# Heavy- and light-chain substitutions against a Hoeflea cupredoxin domain-containing protein

Target, cupredoxin domain-containing protein from Hoeflea: MSSITRRQFGGVLAAGCAGLLLGAREGRAATTHQIEIKSFHFKPERLVIKAGDTVEWVNHDIAPHTATADDKSWDTKTLRKNKSGSITFADAGTQTYYCKFHRKMVGEIIIE

Starting antibody Fv (HC is the heavy chain, LC the light chain, each numbered sequentially from its first residue): VH: QVQLQQPGAELVQPGTSVRLSCKASGYTFADNTMHWVKQRPGQGLEWIGEILPAIGRVNYNEKFKTKATLTVDKSSSTAYMQLSSLTSEDSAVYYCTREGDGDYGSDYWGQGTLVTVSA VL: DIQMTQSPASLSASVGETVTITCRASGNSVYGVAWYQQKQGKSPQLLVYNKNNLADGVPSRFSGSESGTQYSLKINSLQPEDFGSYYCQHLGRRTDTFGSGTKLELK

All the structures and binding outcomes discussed here are computed; nothing has been measured.

## The CDR3 loops over target residues 98 to 104

The first round makes one substitution in CDR-H3, HC G102L. It is a better predicted binder than the starting design and becomes the template. Gly102 has no side chain and only grazes target Lys100 and Phe101. Leu102 rests against both, and its backbone pairs with the backbone of Lys100. Nearby, HC Asp103 now packs against target Tyr98, and LC Asn50 hydrogen-bonds to target Lys72. A likely reason is that leucine supplies a greasy surface for Phe101 where glycine offers almost none.

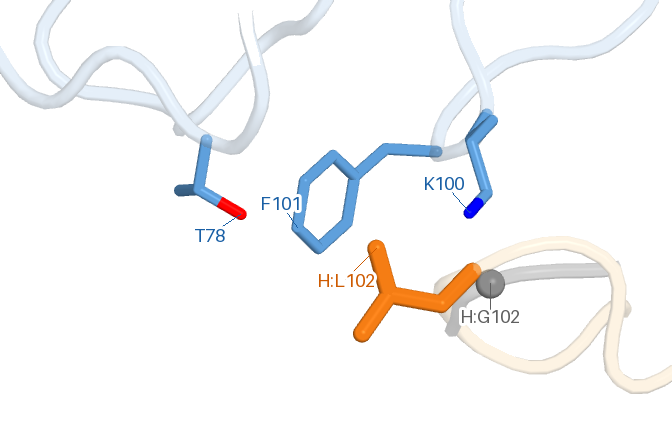
HC G102L beside target residues Thr78, Lys100 and Phe101, with the old side chain in gray, the new one in orange and the target's residues in blue. In every panel, a dashed line is a polar contact in that particular model; the text counts only contacts that most of the models share.

The next round moves to CDR-L3 with LC R93L. This one ranks far lower, so the template stays as it is. Arg93 forms a salt bridge with target Asp70 and lies against Val106. Leu93 touches Tyr98 instead, and its backbone hydrogen-bonds to Lys104, but the whole modelled pose is different, so the two sets of contacts are hard to compare one for one. Losing the positive charge that answers Asp70 probably matters, since leucine cannot replace it.

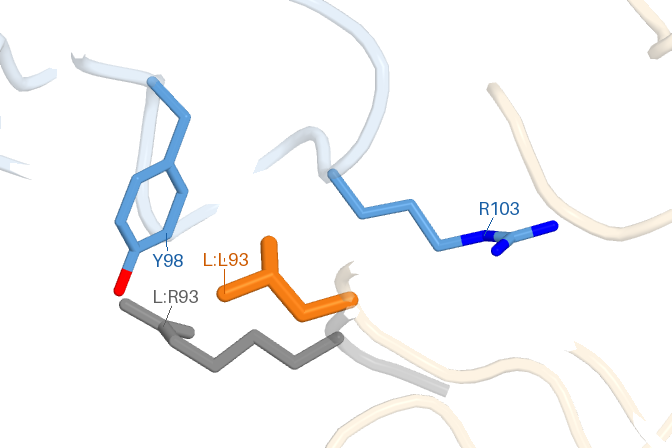
LC R93L near target Tyr98 and Arg103, with the old binder laid onto the new pose.

Two substitutions come together in the following round: HC E99S in CDR-H3 and LC L91I in CDR-L3. The pair is predicted to bind far worse and is dropped. In the template, Glu99 holds a salt bridge with target Arg103, while Ser99 keeps no lasting contact with the target. Ile91 still packs against Arg103, as Leu91 does. Other contacts go too, including HC Asp31 on Ala63, HC Asp101 on Phe101 and the backbone pairing of HC Leu102 with Lys100. The lost charge at HC 99 is the more visible change, though the round cannot separate the two substitutions.

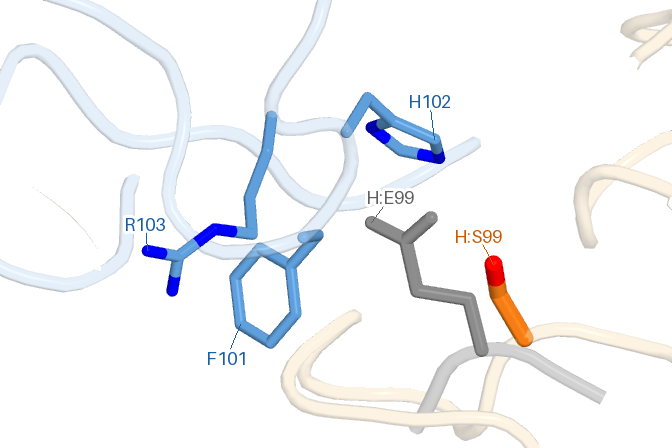
HC E99S, from the paired round, near target Phe101, His102 and Arg103.

## CDR-H1 beside Ile62 and Ala63

HC D31F is a single substitution in CDR-H1. Predicted affinity increases, and the Phe31 design is the new template. Asp31 sits against target Ala63, and its backbone hydrogen-bonds to His102. Phe31 keeps that backbone bond and covers Ile62 as well as Ala63, while HC Leu52 gains contact with His102. The simplest reading is that a large aromatic ring suits this nonpolar patch better than a small charged group.

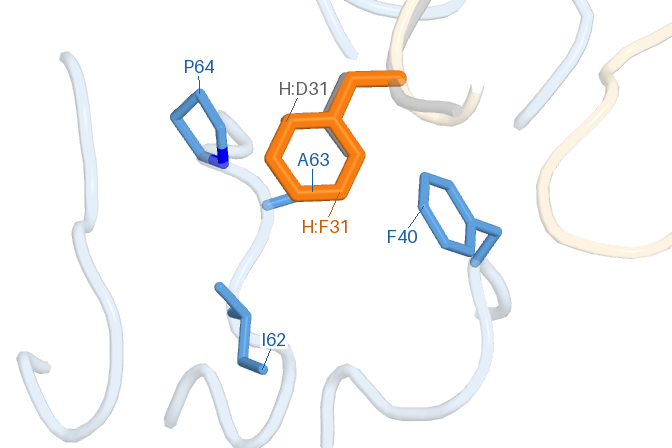
HC D31F near target Phe40, Ile62, Ala63 and Pro64.

## The light chain around Arg103

LC L91F enlarges a CDR-L3 side chain. The modelled interaction is essentially unchanged, and Leu91 stays in the template. Both leucine and phenylalanine pack against target Arg103. Around them, HC Tyr104 gains a backbone hydrogen bond to Arg103 while LC Asp96 loses its salt bridge with the same residue. This gain and loss may roughly offset each other.

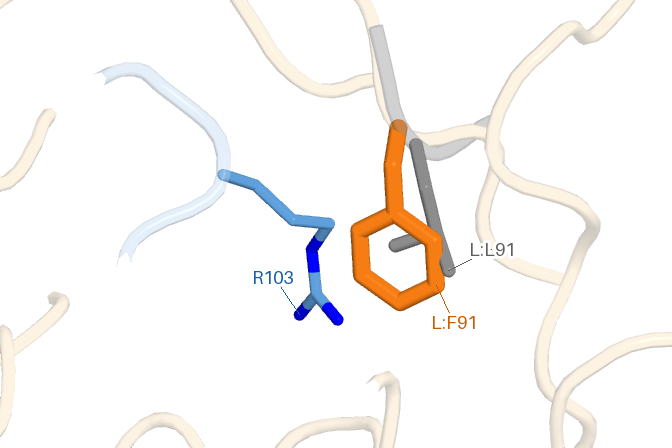
LC L91F against target Arg103.

LC Y31F, in CDR-L1, removes only a hydroxyl group. It ranks about level with the template and is not carried forward. Tyr31 packs on target Tyr98 and Arg103, and its side chain hydrogen-bonds to the backbone of Arg103. Phe31 keeps the packing but not that bond, and HC Leu52 loses its contact with His102. The ring's packing seems to be the larger part of what this residue contributes.

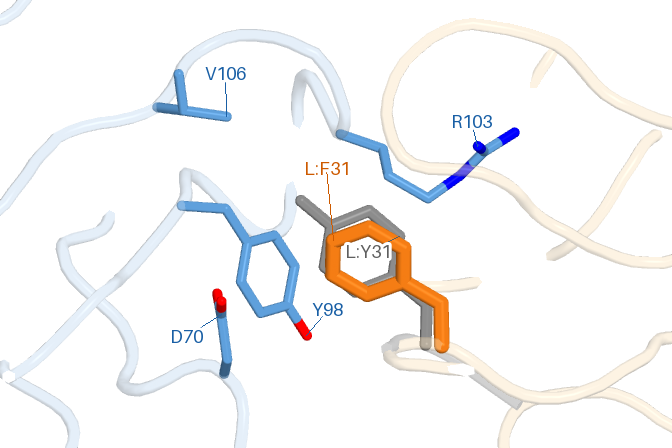
LC Y31F near target Asp70, Tyr98, Arg103 and Val106.

## Both CDR3 loops and CDR-H2 around the basic residues

The next round pairs HC L102Y with LC R93I. The combination is a poorer predicted binder, and the template stands. On the heavy chain, Tyr102 keeps the backbone pairing with target Lys100 and the contact with Phe101, and adds a hydrogen bond to Thr78. On the light chain, Ile93 merely brushes Lys104, so the Asp70 salt bridge and the Val106 contact both disappear. HC Asp103 also loses a salt bridge with Lys72. The contacts point to the missing arginine charge as the likelier cause, but Tyr102 is not tested alone.

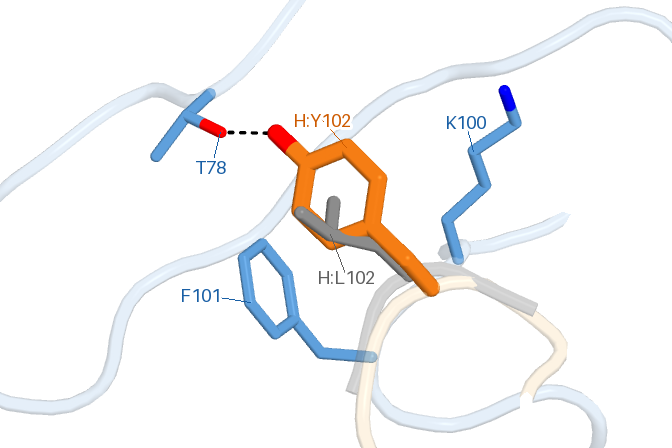
HC L102Y, from the paired round, near target Thr78, Lys100 and Phe101.

HC E99F and LC G92V are introduced together in the following round. Predicted affinity decreases, and neither is kept. Glu99 packs on target Arg103, forms a salt bridge with it and hydrogen-bonds to its backbone. Phe99 has only slight contact with Lys100 and Arg103. Val92 does gain a backbone hydrogen bond to Arg103, but HC Arg57 loses its bond to the backbone of Phe40, and LC Asp96 its salt bridge with Lys104. An uncharged ring cannot pair with arginine as an acid can, which may explain the drop, with Val92 as a possible contributor.

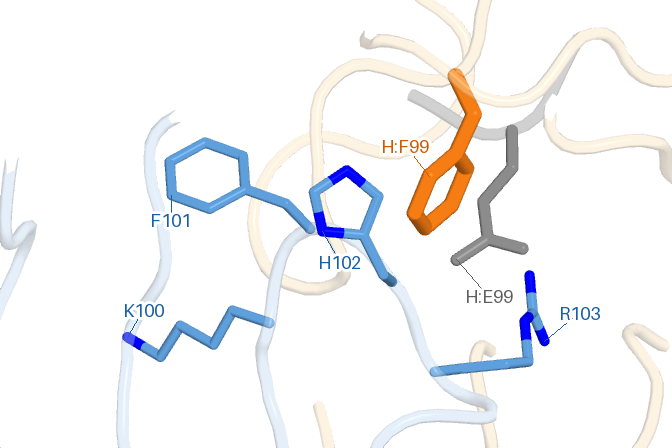
HC E99F, from the paired round, near target Lys100, Phe101, His102 and Arg103.

LC D96E lengthens an acidic side chain in CDR-L3 by one carbon. The design holds its predicted rank without improving, so Asp96 remains. Both acids form salt bridges with target Arg103 and Lys104. The salt bridge between HC Asp103 and Lys72 is lost, with no clear effect. Keeping the negative charge appears to be enough here.

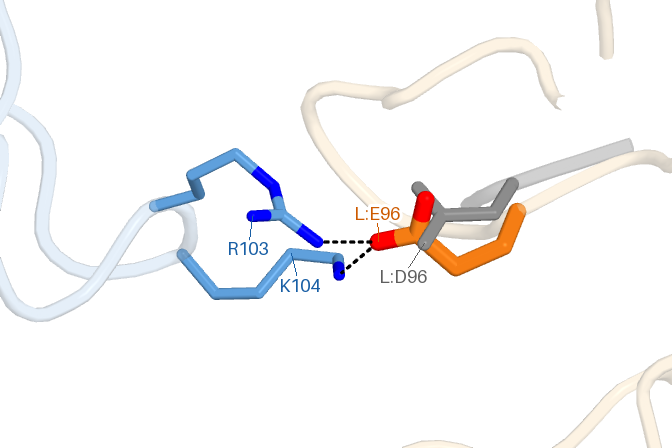
LC D96E near target Arg103 and Lys104.

LC G92D and LC R94Y change two more CDR-L3 positions at once. Predicted binding is about the same, and the template is retained. Gly92 and Arg94 have only marginal contact with the target, and so do Asp92 and Tyr94, both near Lys104. HC Asp103 again loses its salt bridge with Lys72. With so little contact before or after, a flat result is unsurprising.

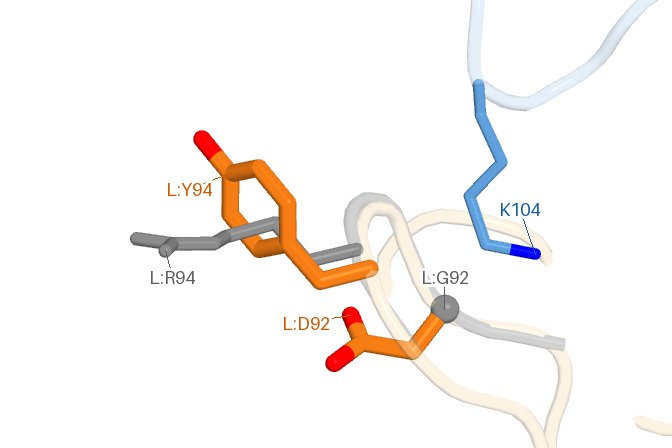
LC G92D and R94Y near target Lys104.

HC R57T, in CDR-H2, is joined by HC E99D in CDR-H3. The pair is predicted to bind about as well as the template, which does not change. Arg57 hydrogen-bonds to the backbone of target Phe40, and Thr57 makes no lasting contact. Asp99 keeps the salt bridge with Arg103 but loses the packing and the backbone-directed hydrogen bond that Glu99 provides. The retained acid may be what preserves the ranking, although the two substitutions are not separated.

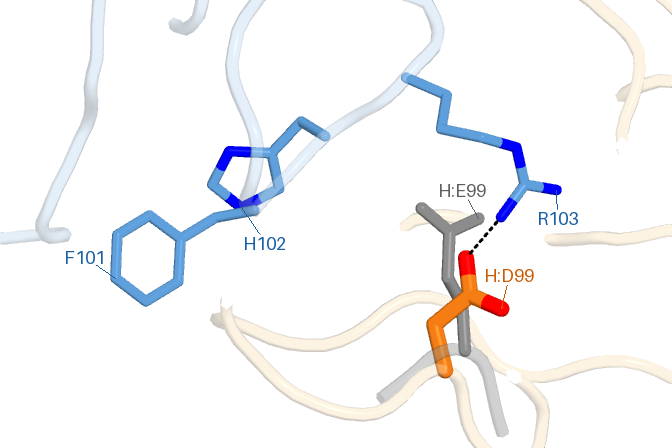
HC E99D, from the paired round, near target Phe101, His102 and Arg103.

LC L91V trims the side chain at a position already tried with a larger one. The modelled interaction is neither clearly stronger nor clearly weaker, and Leu91 stays. Val91 still packs on target Arg103, while HC Asp103 loses its salt bridge with Lys72. Nonpolar side chains of different sizes seem interchangeable here.

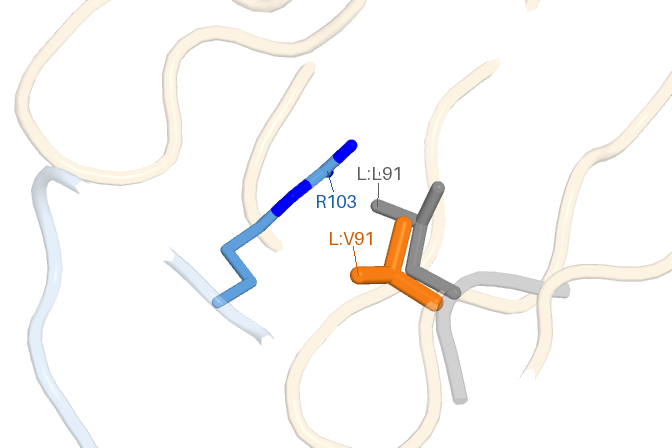
LC L91V against target Arg103.

## CDR-L1 and the CDR-H3 loop

LC V30A shortens a CDR-L1 side chain. The ranking barely moves, and Val30 is kept. Val30 packs on target Asp70, and Ala30 has no steady contact at all. That contact apparently contributes little, perhaps because a nonpolar side chain gains little from an acidic partner.

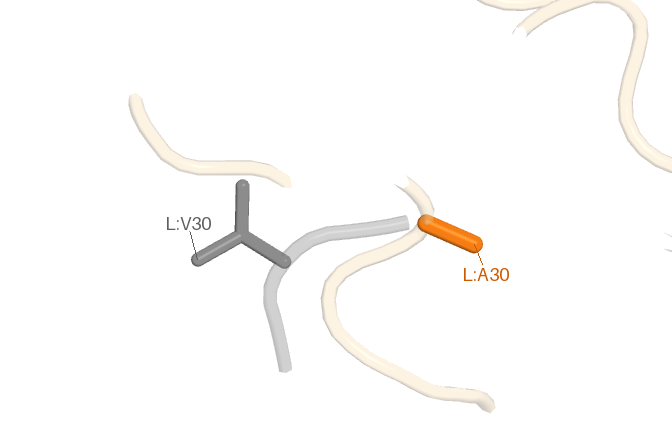
LC V30A, with the old binder laid onto the new pose and no target residue close enough to be drawn.

HC D101P and LC T95G are tried as a pair. The result is no real change in predicted affinity, and the template holds. Pro101 packs on target Phe101 much as Asp101 does, and LC position 95 has only faint contact with Lys104 either way. HC Leu52 loses its contact with His102, HC Glu99 its hydrogen bond to the backbone of Arg103, and HC Asp103 its salt bridge with Lys72. The contacts do not explain why these losses cost so little.

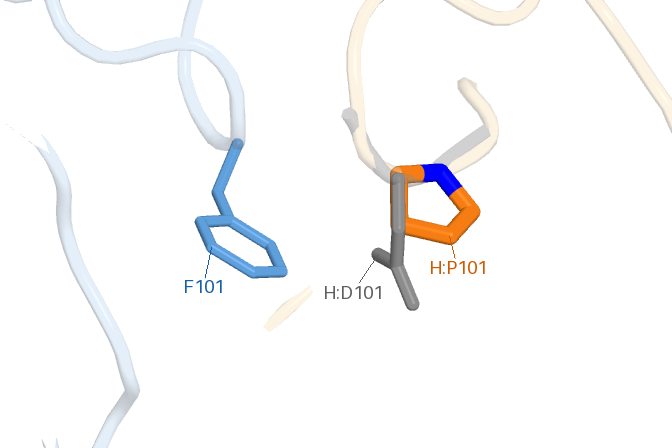
HC D101P, from the paired round, near target Phe101.

LC V30T and LC Y31R alter neighboring CDR-L1 residues. Together they are predicted to bind better, and both enter the template. Thr30 has no steady contact with the target. Arg31 leaves the Arg103 side chain that Tyr31 packs on, but keeps a hydrogen bond to the backbone of Arg103 and still touches Tyr98. It also gains a salt bridge with Asp70 and a backbone hydrogen bond to Lys72. A positive charge facing Asp70 is the plausible source of the gain, though Y31R is not isolated.

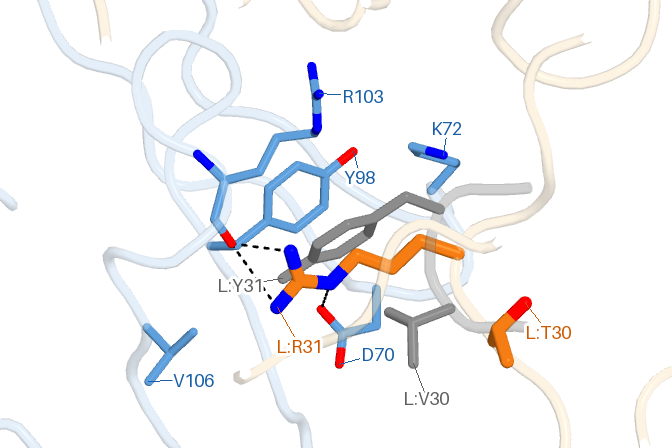
LC V30T and Y31R near target Asp70, Lys72, Tyr98, Arg103 and Val106.

LC R31E reverses that new charge, and LC D96E accompanies it. The pair ranks about the same as the template, which is left alone. Glu31 loses every steady contact that Arg31 makes. Glu96 forms salt bridges with both Arg103 and Lys104, where Asp96 in this template reaches only Lys104, and LC Gly92 gains a backbone hydrogen bond to Lys104. These gains may compensate, but the contacts do not settle it, and the result leaves the value of Arg31 in some doubt.

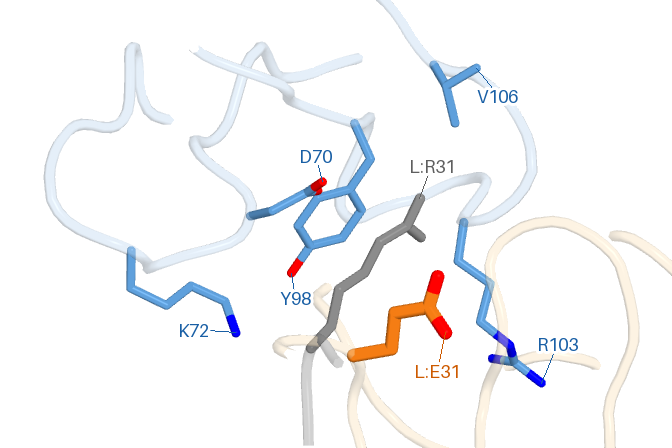
LC R31E, from the paired round, near target Asp70, Lys72, Tyr98, Arg103 and Val106.

HC G100P places a proline in CDR-H3. It is a far poorer predicted binder and is rejected. Gly100 only skims target Lys100, and Pro100 only skims Phe101, so direct contact says little. The pose shifts, however: HC Glu50 trades its salt bridge with Lys104 for one with Arg103, and HC Arg57 gives up the Phe40 backbone to pack on Lys104. Proline's restricted backbone may not fit the loop shape the template uses.

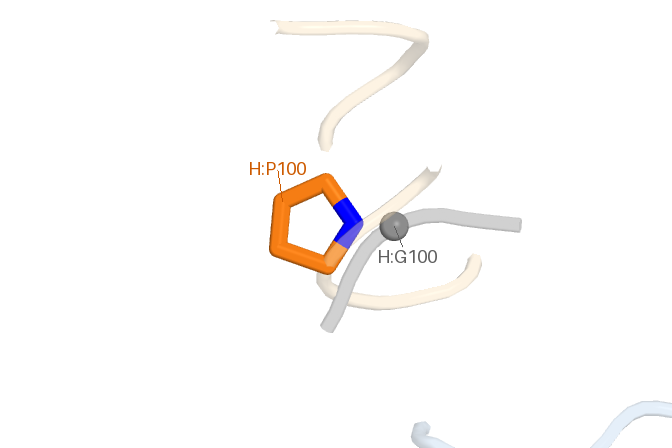
HC G100P, with no target residue close enough to be drawn.

The overall best design is therefore the starting antibody with HC D31F, HC G102L, LC V30T and LC Y31R, and it ranks far higher than the start in the predictions: VH: QVQLQQPGAELVQPGTSVRLSCKASGYTFAFNTMHWVKQRPGQGLEWIGEILPAIGRVNYNEKFKTKATLTVDKSSSTAYMQLSSLTSEDSAVYYCTREGDLDYGSDYWGQGTLVTVSA VL: DIQMTQSPASLSASVGETVTITCRASGNSTRGVAWYQQKQGKSPQLLVYNKNNLADGVPSRFSGSESGTQYSLKINSLQPEDFGSYYCQHLGRRTDTFGSGTKLELK

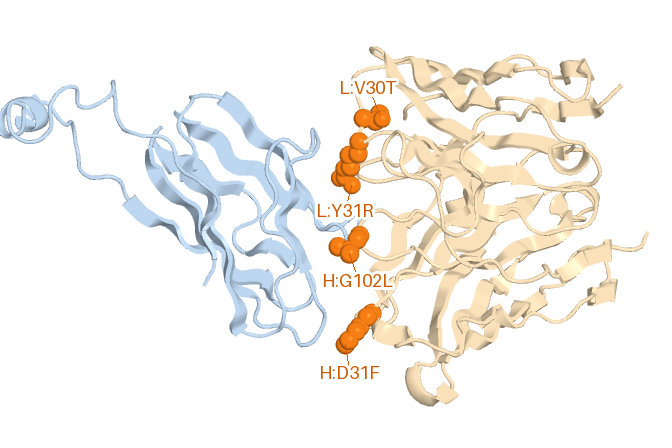
The whole final complex, with the target in pale blue, the binder in pale orange and the side chains that differ from the start as orange spheres.

## What this target wants from a binder

The predictions favor a binder that matches charge around a nonpolar center. The target offers basic Lys72, Lys100, Arg103 and Lys104, acidic Asp70, and nonpolar or aromatic surface at Phe40, Ile62, Ala63, Tyr98 and Phe101.

On the heavy chain, position 31 favors a large aromatic side chain over aspartate, and position 102 favors leucine over glycine; tyrosine there remains unresolved. Position 99 appears to need an acid for Arg103: aspartate is tolerated, while serine and phenylalanine appear only in pairs that do worse. Position 100 is best left as glycine, and proline there is to be avoided. Glu50 on Lys104, and Leu52, Ala54 and Ile55 on Phe40, look useful in the model but are never varied.

On the light chain, arginine at position 93 is the clearest need, because leucine alone does far worse and isoleucine does worse in a pair. Position 96 accepts either acid. Position 91 accepts leucine, phenylalanine or valine against Arg103. Arginine at position 31 is favored alongside Thr30, but with doubt, since glutamate paired with Glu96 ranks about the same. Positions with only faint contact, such as LC 94 and 95, offer little sign of being worth much effort.